Client: The target is the UPF0102 protein C4562_06755 from an Actinomycetota bacterium: MINKELGKQGEAMACLLLKRQGFSILCRNYANRIGEIDVIAKKGNTLVFCEVKTRNNTNYGQPFEAVSSHKQKTINRLALMFLQRHPELLDYEIRFDVVSILFNGKKHNIFHIENAF

My starting nanobody, numbered sequentially, is: DVQLVESGGGLVNPGGSLRLSCAASGRTFSDLSMGWFRQAPGKEREFVVAIDRDGNTFDAVSLEGRFTISRDNAKNTVYLQINSLRPEDTAVYYCASIRRRHAVLGAIPGALDYWGQGTLVTVSS

Predicted complex (target, then binder):
């Protein structure tokens, strides 16, 4: 329950971050039976598939978990499915990014890792 | 321009293994993403596996991890290791490339710039 609210808030913050960087949001929560991509965005000739991670960290100093190799493969499969339905995007540079958001009470830190995988 | 030449095809027994090679000629091999496709008689060409310049790989789920791609930039060569061969693996295997693209795009034939002539793999029934 609270984790779902945190995830929704983090996803909205990730979209705002990407928009401030000049990206257009193409899709949120692109999903099917095999999994989900949180945000798909584009800017110029760059197409980004973004995983959004949120954590309410009371153990300050702990690192964010890396995206597992299984999750990476799932995201890659979903990205392929998306691209097959959008042939106009095949000439784009493809990136897989991670936006990590650490909530600490009423404060937050955002970490944007470009080309995470 | 890049020229791709596949080799290593032949007749193999079921359950066996085979290693295919794709030699690239031309400049900038280290910038290429490389992929393997195959085409069985009477069927459409299908994606097998791809590797990009950073070493990320992407393989077809239906092939159950039996196909492994690797690259040797010093030899301008990409390899396909095929294990646990089955009669349904009989096909012409093609090497293909795209410039500076993520391995995921290797799975889309329309995104590929250069193609080899193919090498035939026959698995006895």
């Amino acid at each position: 329950m609270i984790n779902k609210e945190l995830g929704k808030q983090g996803e909205a913050m990730a979209c705002l971050l990407l928009k401030r960087q000049g990206f257009s949001i193409l899709c949120r929560n692109y999903a099917n039976r095999i999994g989900e991509i949180d945000v798909i965005a584009k800017k110029g000739n760059t197409l980004v598939f973004c995983e959004v991670k949120t954590r309410n960290n009371t153990n300050y100093g702990q690192p964010f978990e890396a995206v597992s190799s299984h999750k990476q493969k799932t995201i890659n499969r979903l990205a392929l499915m998306f691209l097959q339905r959008h042939p106009e995007l095949l000439d784009y540079e493809i990136r897989f990014d991670v936006v990590s958001i650490l909530f600490n009470g009423k404060k937050h830190n955002i970490f944007h890792i470009e080309n995470a995988f | 321009d890049v020229q791709l030449v596949e080799s290593g095809g032949g007749l193999v027994n079921p359950g066996g293994s085979l290693r295919l090679s794709c030699a690239a000629s031309g400049r900038t091999f280290s910038d290429l993403s490389m992929g393997w496709f195959r085409q069985a008689p009477g069927k459409e060409r299908e994606f097998v596996v791809a590797i990009d310049r950073d070493g990320n790989t992407f393989d077809a789920v239906s092939l159950e991890g039996r196909f492994t791609i690797s690259r040797d930039n010093a030899k301008n060569t990409v390899y396909l290791q095929i294990n646990s061969l089955r009669p349904e693996d009989t096909a012409v295997y093609y090497c293909a490339s795209i410039r500076r693209r993520h391995a995921v795009l290797g799975a889309i034939p329309g995104a590929l710039d250069y193609w080899g002539q193919g090498t035939l793999v026959t698995v006895s029934s």

How does it sit?

Consultant: The binder's Phe58, in CDR2, rests against target helix residues Asn76, Arg77 and Leu80, and framework Val61 also meets Arg77. In CDR3, His102, Val104, Leu105, Ala107 and Ile108 cover a largely hydrophobic target patch including Leu80, Leu90, Ile94 and Phe96. All structures and binding outcomes here are computed, not measured. Each round edits the best design so far, the baseline.

Client: Take A107K, in CDR3. What does it do to binding?

Consultant: A large predicted decline. Ala107 lies against target Leu80, and with lysine no reliable pose emerges. A long, charged side chain probably suits that greasy spot poorly.

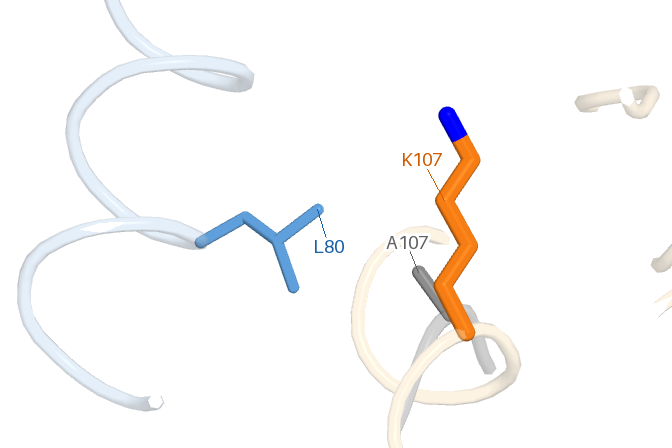
A107K beside target Leu80, with the old side chain gray, the new one orange and target residues blue. The close-ups each come from a single predicted structure, whose polar contacts are dashed; the text goes by what most predictions agree on, which may be fewer bonds.

Client: Would F58W with R101N bind better or worse than the baseline?

Consultant: Far worse, by prediction, with no dependable pose. Phe58 covers target Asn76, Arg77 and Leu80, while CDR3's Arg101 has no steady contact. Tryptophan may be too bulky, but neither edit is isolated.

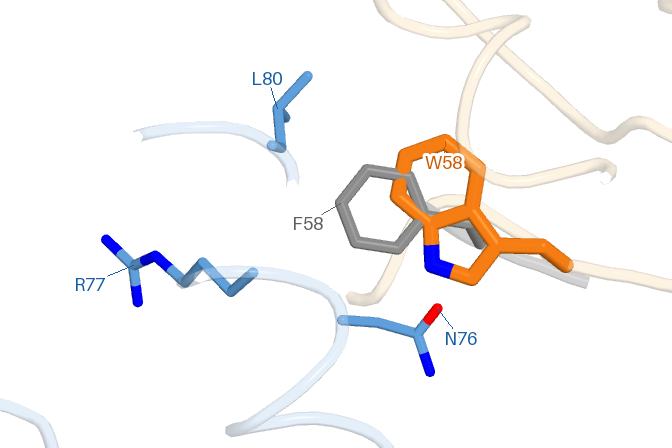
F58W with target Asn76, Arg77 and Leu80.

Client: If built, would F58Y, L105Y and I108Y together beat the baseline?

Consultant: Probably not; they are predicted to fall far short. The original residues pack on target residues including Leu80, Ile94 and Leu90. Three tyrosines add bulk and polar hydroxyls, which may explain why the model cannot place the binder confidently.

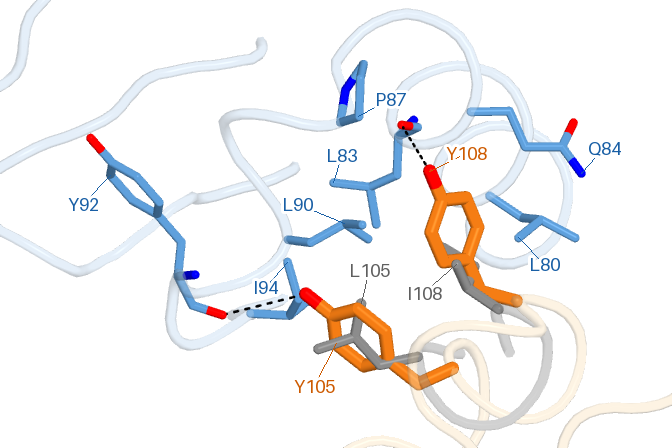
I108Y and L105Y near target Leu80, Leu83, Leu90 and Ile94.

Client: Does S33T with G110E hurt binding?

Consultant: No, the pair is predicted to help, and both carry forward. Position 33, in CDR1, makes no steady contact either way. In CDR3, Glu110 grazes target Leu90 where glycine had no steady partner, and Ile108 gains target Leu83. That extra packing may help, though neither edit can claim it alone.

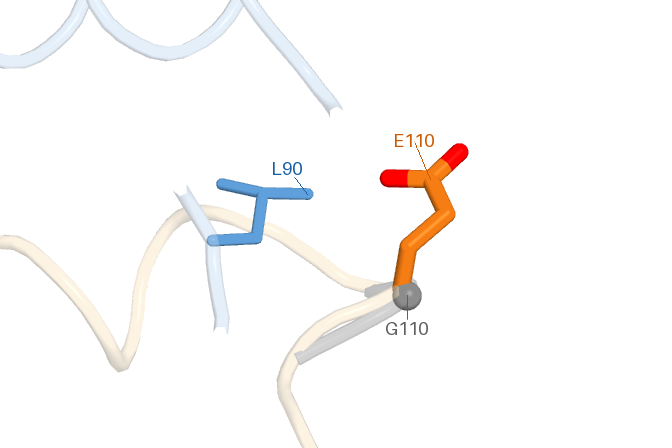
G110E beside target Leu90.

Client: How would you sum up F58L, L105F and A107E together?

Consultant: A steep predicted decline, with no trustworthy pose. Position 58 loses its ring against the target helix, 105 grows beside target Ile94, and 107 brings a charge to target Leu80. Any of these could contribute.

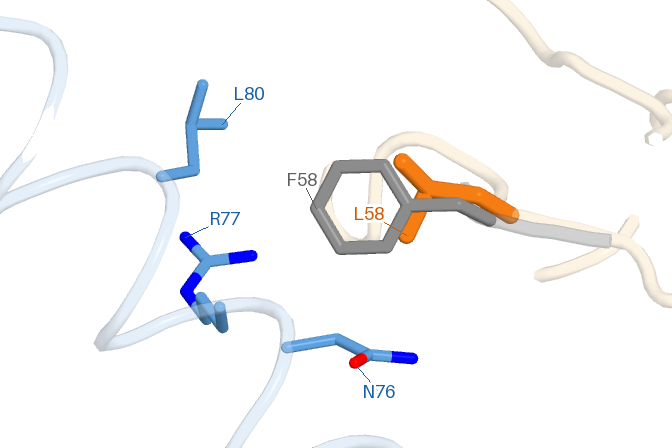
F58L, overlaid on the earlier pose, with target Asn76, Arg77 and Leu80.

Client: Is F58Y alone better or worse?

Consultant: Worse than the baseline in the model. Tyrosine still meets target Asn76, Arg77 and Leu80, so the contacts don't explain it. Perhaps the added hydroxyl is awkward to accommodate.

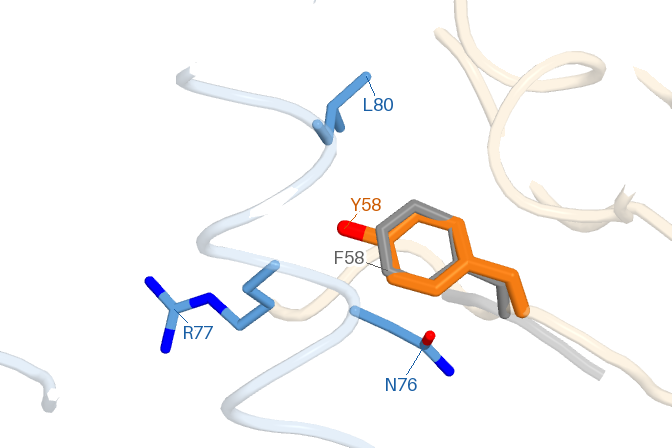
F58Y against target Asn76, Arg77 and Leu80.

Client: Would F58W, D59S and R100D together beat the baseline?

Consultant: Unlikely; predicted binding is far poorer and the pose uncertain. Besides enlarging Phe58, this removes Asp59's charge near target Arg77. It also reverses the charge of CDR3's Arg100, which hydrogen-bonds to the backbone of target Leu90, Asp91 and Tyr92. Aspartate might be repelled by nearby target Asp91 and Glu93.

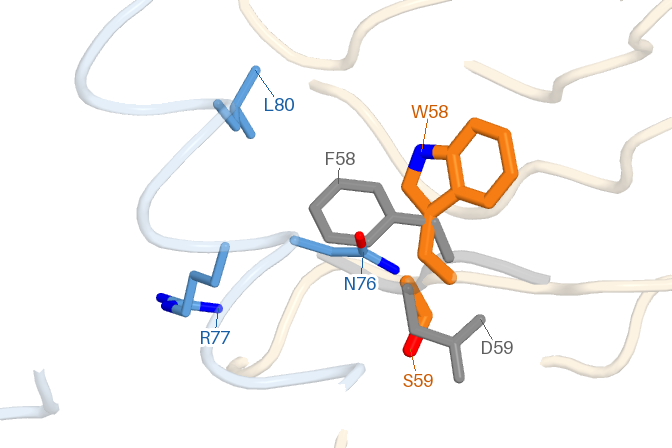
F58W and D59S, overlaid on the earlier pose, with target Asn76, Arg77 and Leu80.

Client: Does I108R hurt?

Consultant: Yes, badly, the model suggests, and no convincing pose remains. Ile108 nestles among target Leu80, Leu83 and Leu90, where burying arginine's charge would likely be costly.

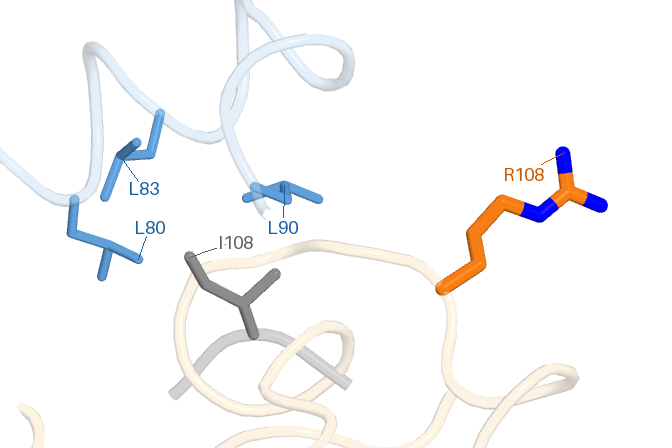
I108R, overlaid on the earlier pose, with target Leu80, Leu83 and Leu90.

Client: What is the consequence of L105F alone?

Consultant: Essentially none is predicted, so leucine stays. Both side chains lie on target Ile94, though the variant loses Arg100's hydrogen bond to target Asp91. The ring seems tolerated, so it probably wasn't the main trouble in round five.

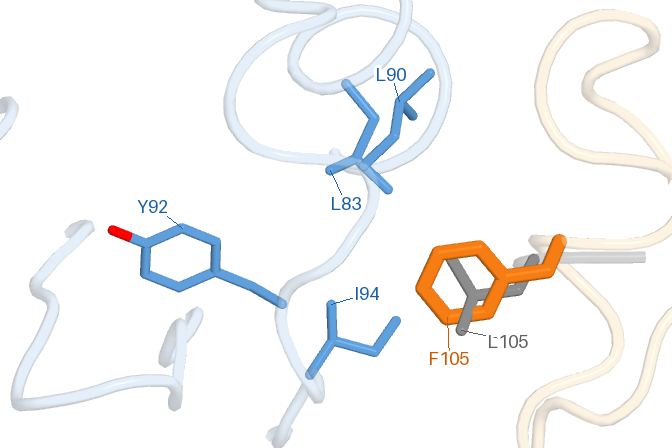
L105F near target Leu83, Leu90, Tyr92 and Ile94.

Client: Are D31E, N56K and I98M together better or worse?

Consultant: Better, by prediction, and all three join the baseline. Positions 31 in CDR1 and 98 in CDR3 have no steady contacts before or after. In CDR2, Lys56 packs against the target's terminal Phe117 and hydrogen-bonds to its backbone, which Asn56 did not. His102 also bonds to that backbone, while Arg101 takes over the Leu90 bond and Arg100 lets go of Asp91. Lysine's reach plausibly helps, but it isn't tested alone.

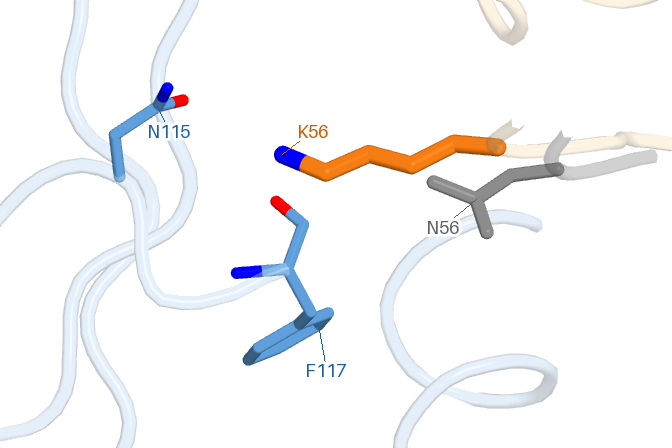
N56K with target Asn115 and Phe117.

Client: If built, would R100Y with H102F beat the baseline?

Consultant: Probably not; the pair is predicted to fall far short. The pose shifts, and Tyr100 lands on target Leu80, Leu83 and Leu90, whereas arginine only brushed Glu93. Phe102 keeps target Ile94 but loses Phe96 and the Phe117 bond. Lys56 also leaves Phe117, and binder Asp54 nears the like-charged target Glu93. The new packing apparently cannot repay all that.

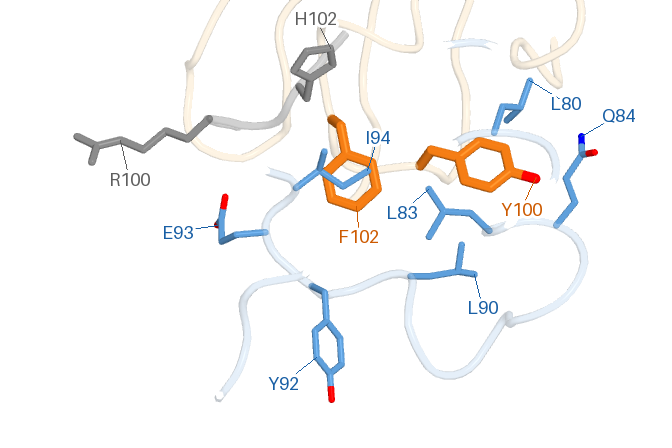
H102F and R100Y near target Leu80, Leu83, Leu90, Glu93 and Ile94.

Client: Does H102F with L105W hurt?

Consultant: Yes, heavily in the prediction, which settles on no clear pose. Both positions border target Ile94, so larger rings may crowd each other, and phenylalanine lacks histidine's hydrogen-bonding nitrogens.

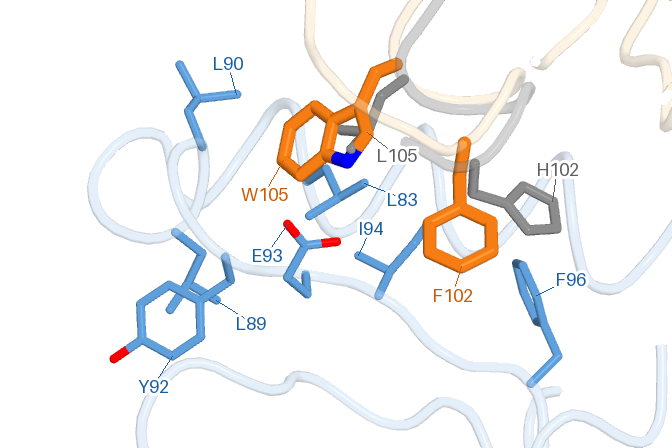
H102F and L105W near target Tyr92, Ile94 and Phe96.

Client: What is the verdict on H102I?

Consultant: A large predicted decline. Isoleucine keeps target Ile94 but loses Phe96 and the Phe117 bond, and binder Val104 slips off Ile94. A branched, nonpolar side chain seems unable to match histidine's reach or polarity.

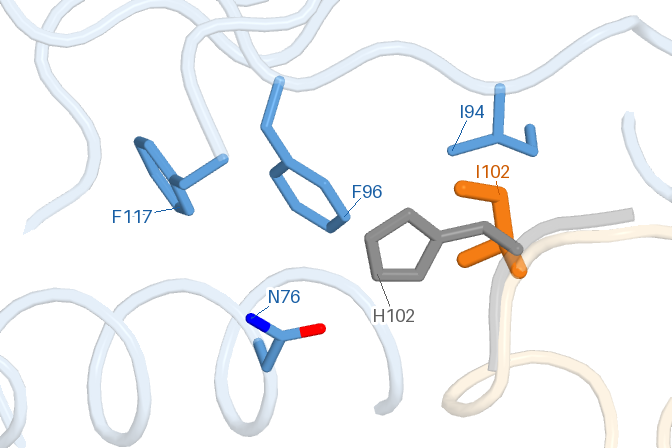
H102I with target Asn76, Ile94, Phe96 and Phe117.

Client: Is A103P, in CDR3, better or worse?

Consultant: Predicted to be better, and it is kept. Neither residue steadily touches the target, so contacts give no explanation. Proline may stiffen the loop between His102 and Val104 in a useful shape.

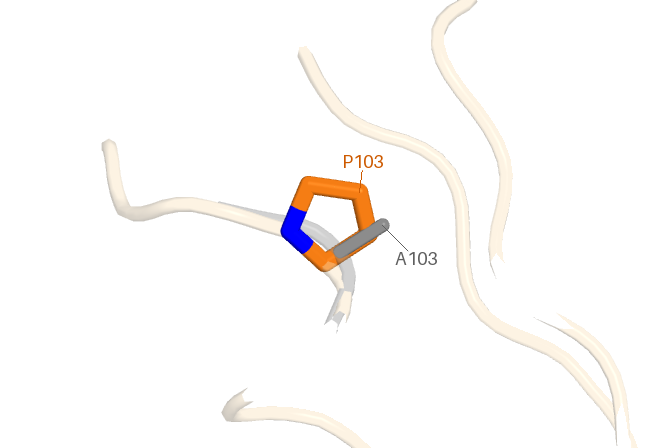
A103P, with no target residue close enough to draw.

Client: Would A111L, also in CDR3, beat the baseline?

Consultant: Most likely yes, the model says, so it carries forward. Alanine has no steady contact, while leucine just reaches target Leu90; Arg101 loses its packing on target Asp91. Leucine may extend the hydrophobic cover, though so light a touch is thin evidence.

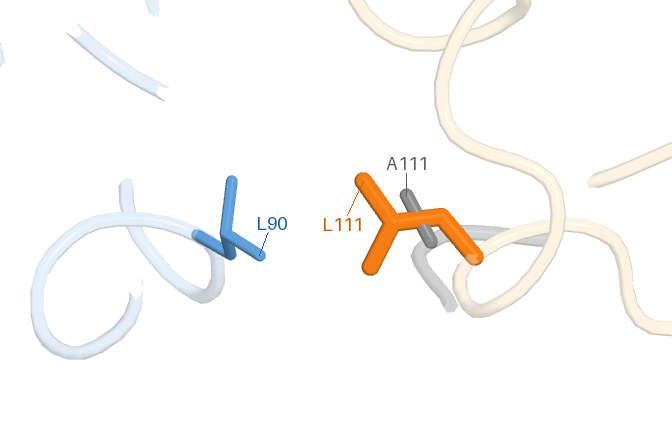
A111L beside target Leu90.

Client: Does F58I with A107F hurt?

Consultant: Yes, predicted binding drops sharply. Ile58 only skims target Asn76, giving up Arg77 and Leu80. Phe107 still meets Leu80, and Leu111 settles onto Leu90, but Val61, Val104 and Ile108 each lose a contact. Either the missing ring at 58 or the bulk at 107 could loosen the fit.

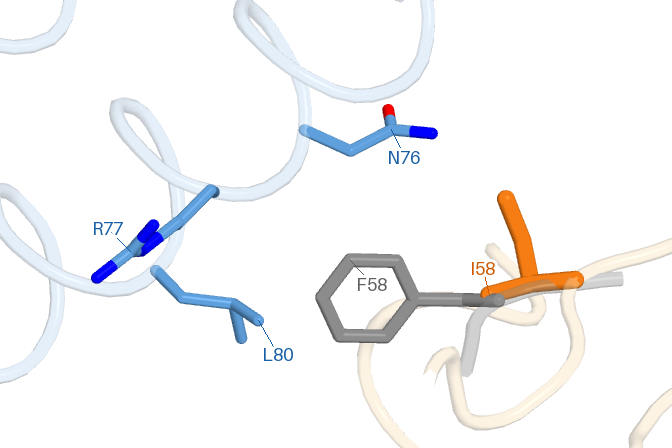
F58I with target Asn76, Arg77 and Leu80.

Client: And the consequence of H102M?

Consultant: A predicted decline, though milder than with isoleucine. Methionine keeps target Ile94 and Phe96, but the Phe117 bond goes, and Val104 loses Ile94. This suggests that packing alone does only part of histidine's job.

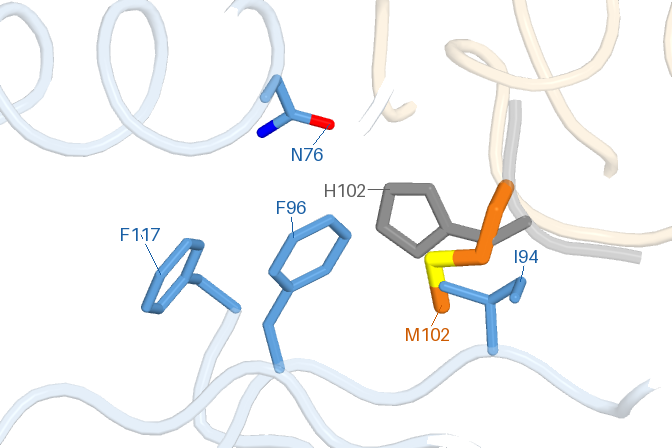
H102M with target Asn76, Ile94, Phe96 and Phe117.

Client: Which design comes out best?

Consultant: The one carrying D31E, S33T, N56K, I98M, A103P, G110E and A111L. It is predicted to bind far better than the start, with a confidently modelled interface: DVQLVESGGGLVNPGGSLRLSCAASGRTFSELTMGWFRQAPGKEREFVVAIDRDGKTFDAVSLEGRFTISRDNAKNTVYLQINSLRPEDTAVYYCASMRRRHPVLGAIPELLDYWGQGTLVTVSS

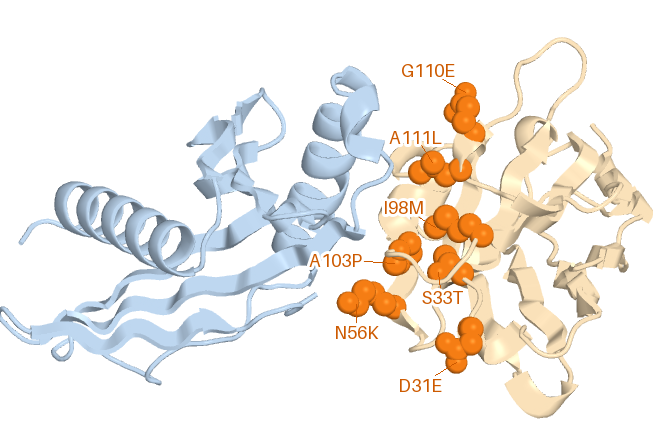
The final complex, with the target pale blue, the binder pale orange and changed side chains as orange spheres.

Client: So what does this target want from a binder?

Consultant: The predictions favor a preserved hydrophobic core with polar contacts around it. Keep the binder's Phe58 on the target helix, and His102 on target Ile94 and Phe96, bonded to the Phe117 backbone. Val104, Leu105, a small Ala107 and Ile108 supply nonpolar cover for target Leu80, Leu90 and Ile94; position 105 also tolerates phenylalanine.

At the rim, the favored design pairs binder Asp59 with target Arg77, and Arg99 and Arg101 with target Glu93, while Lys56 rests on target Phe117. The gains come from positions that had no steady contact, including proline at 103 and leucine at 111. The predictions argue against charges at 107 or 108, tyrosine at 58, nonpolar replacements for His102, and changing several core residues at once.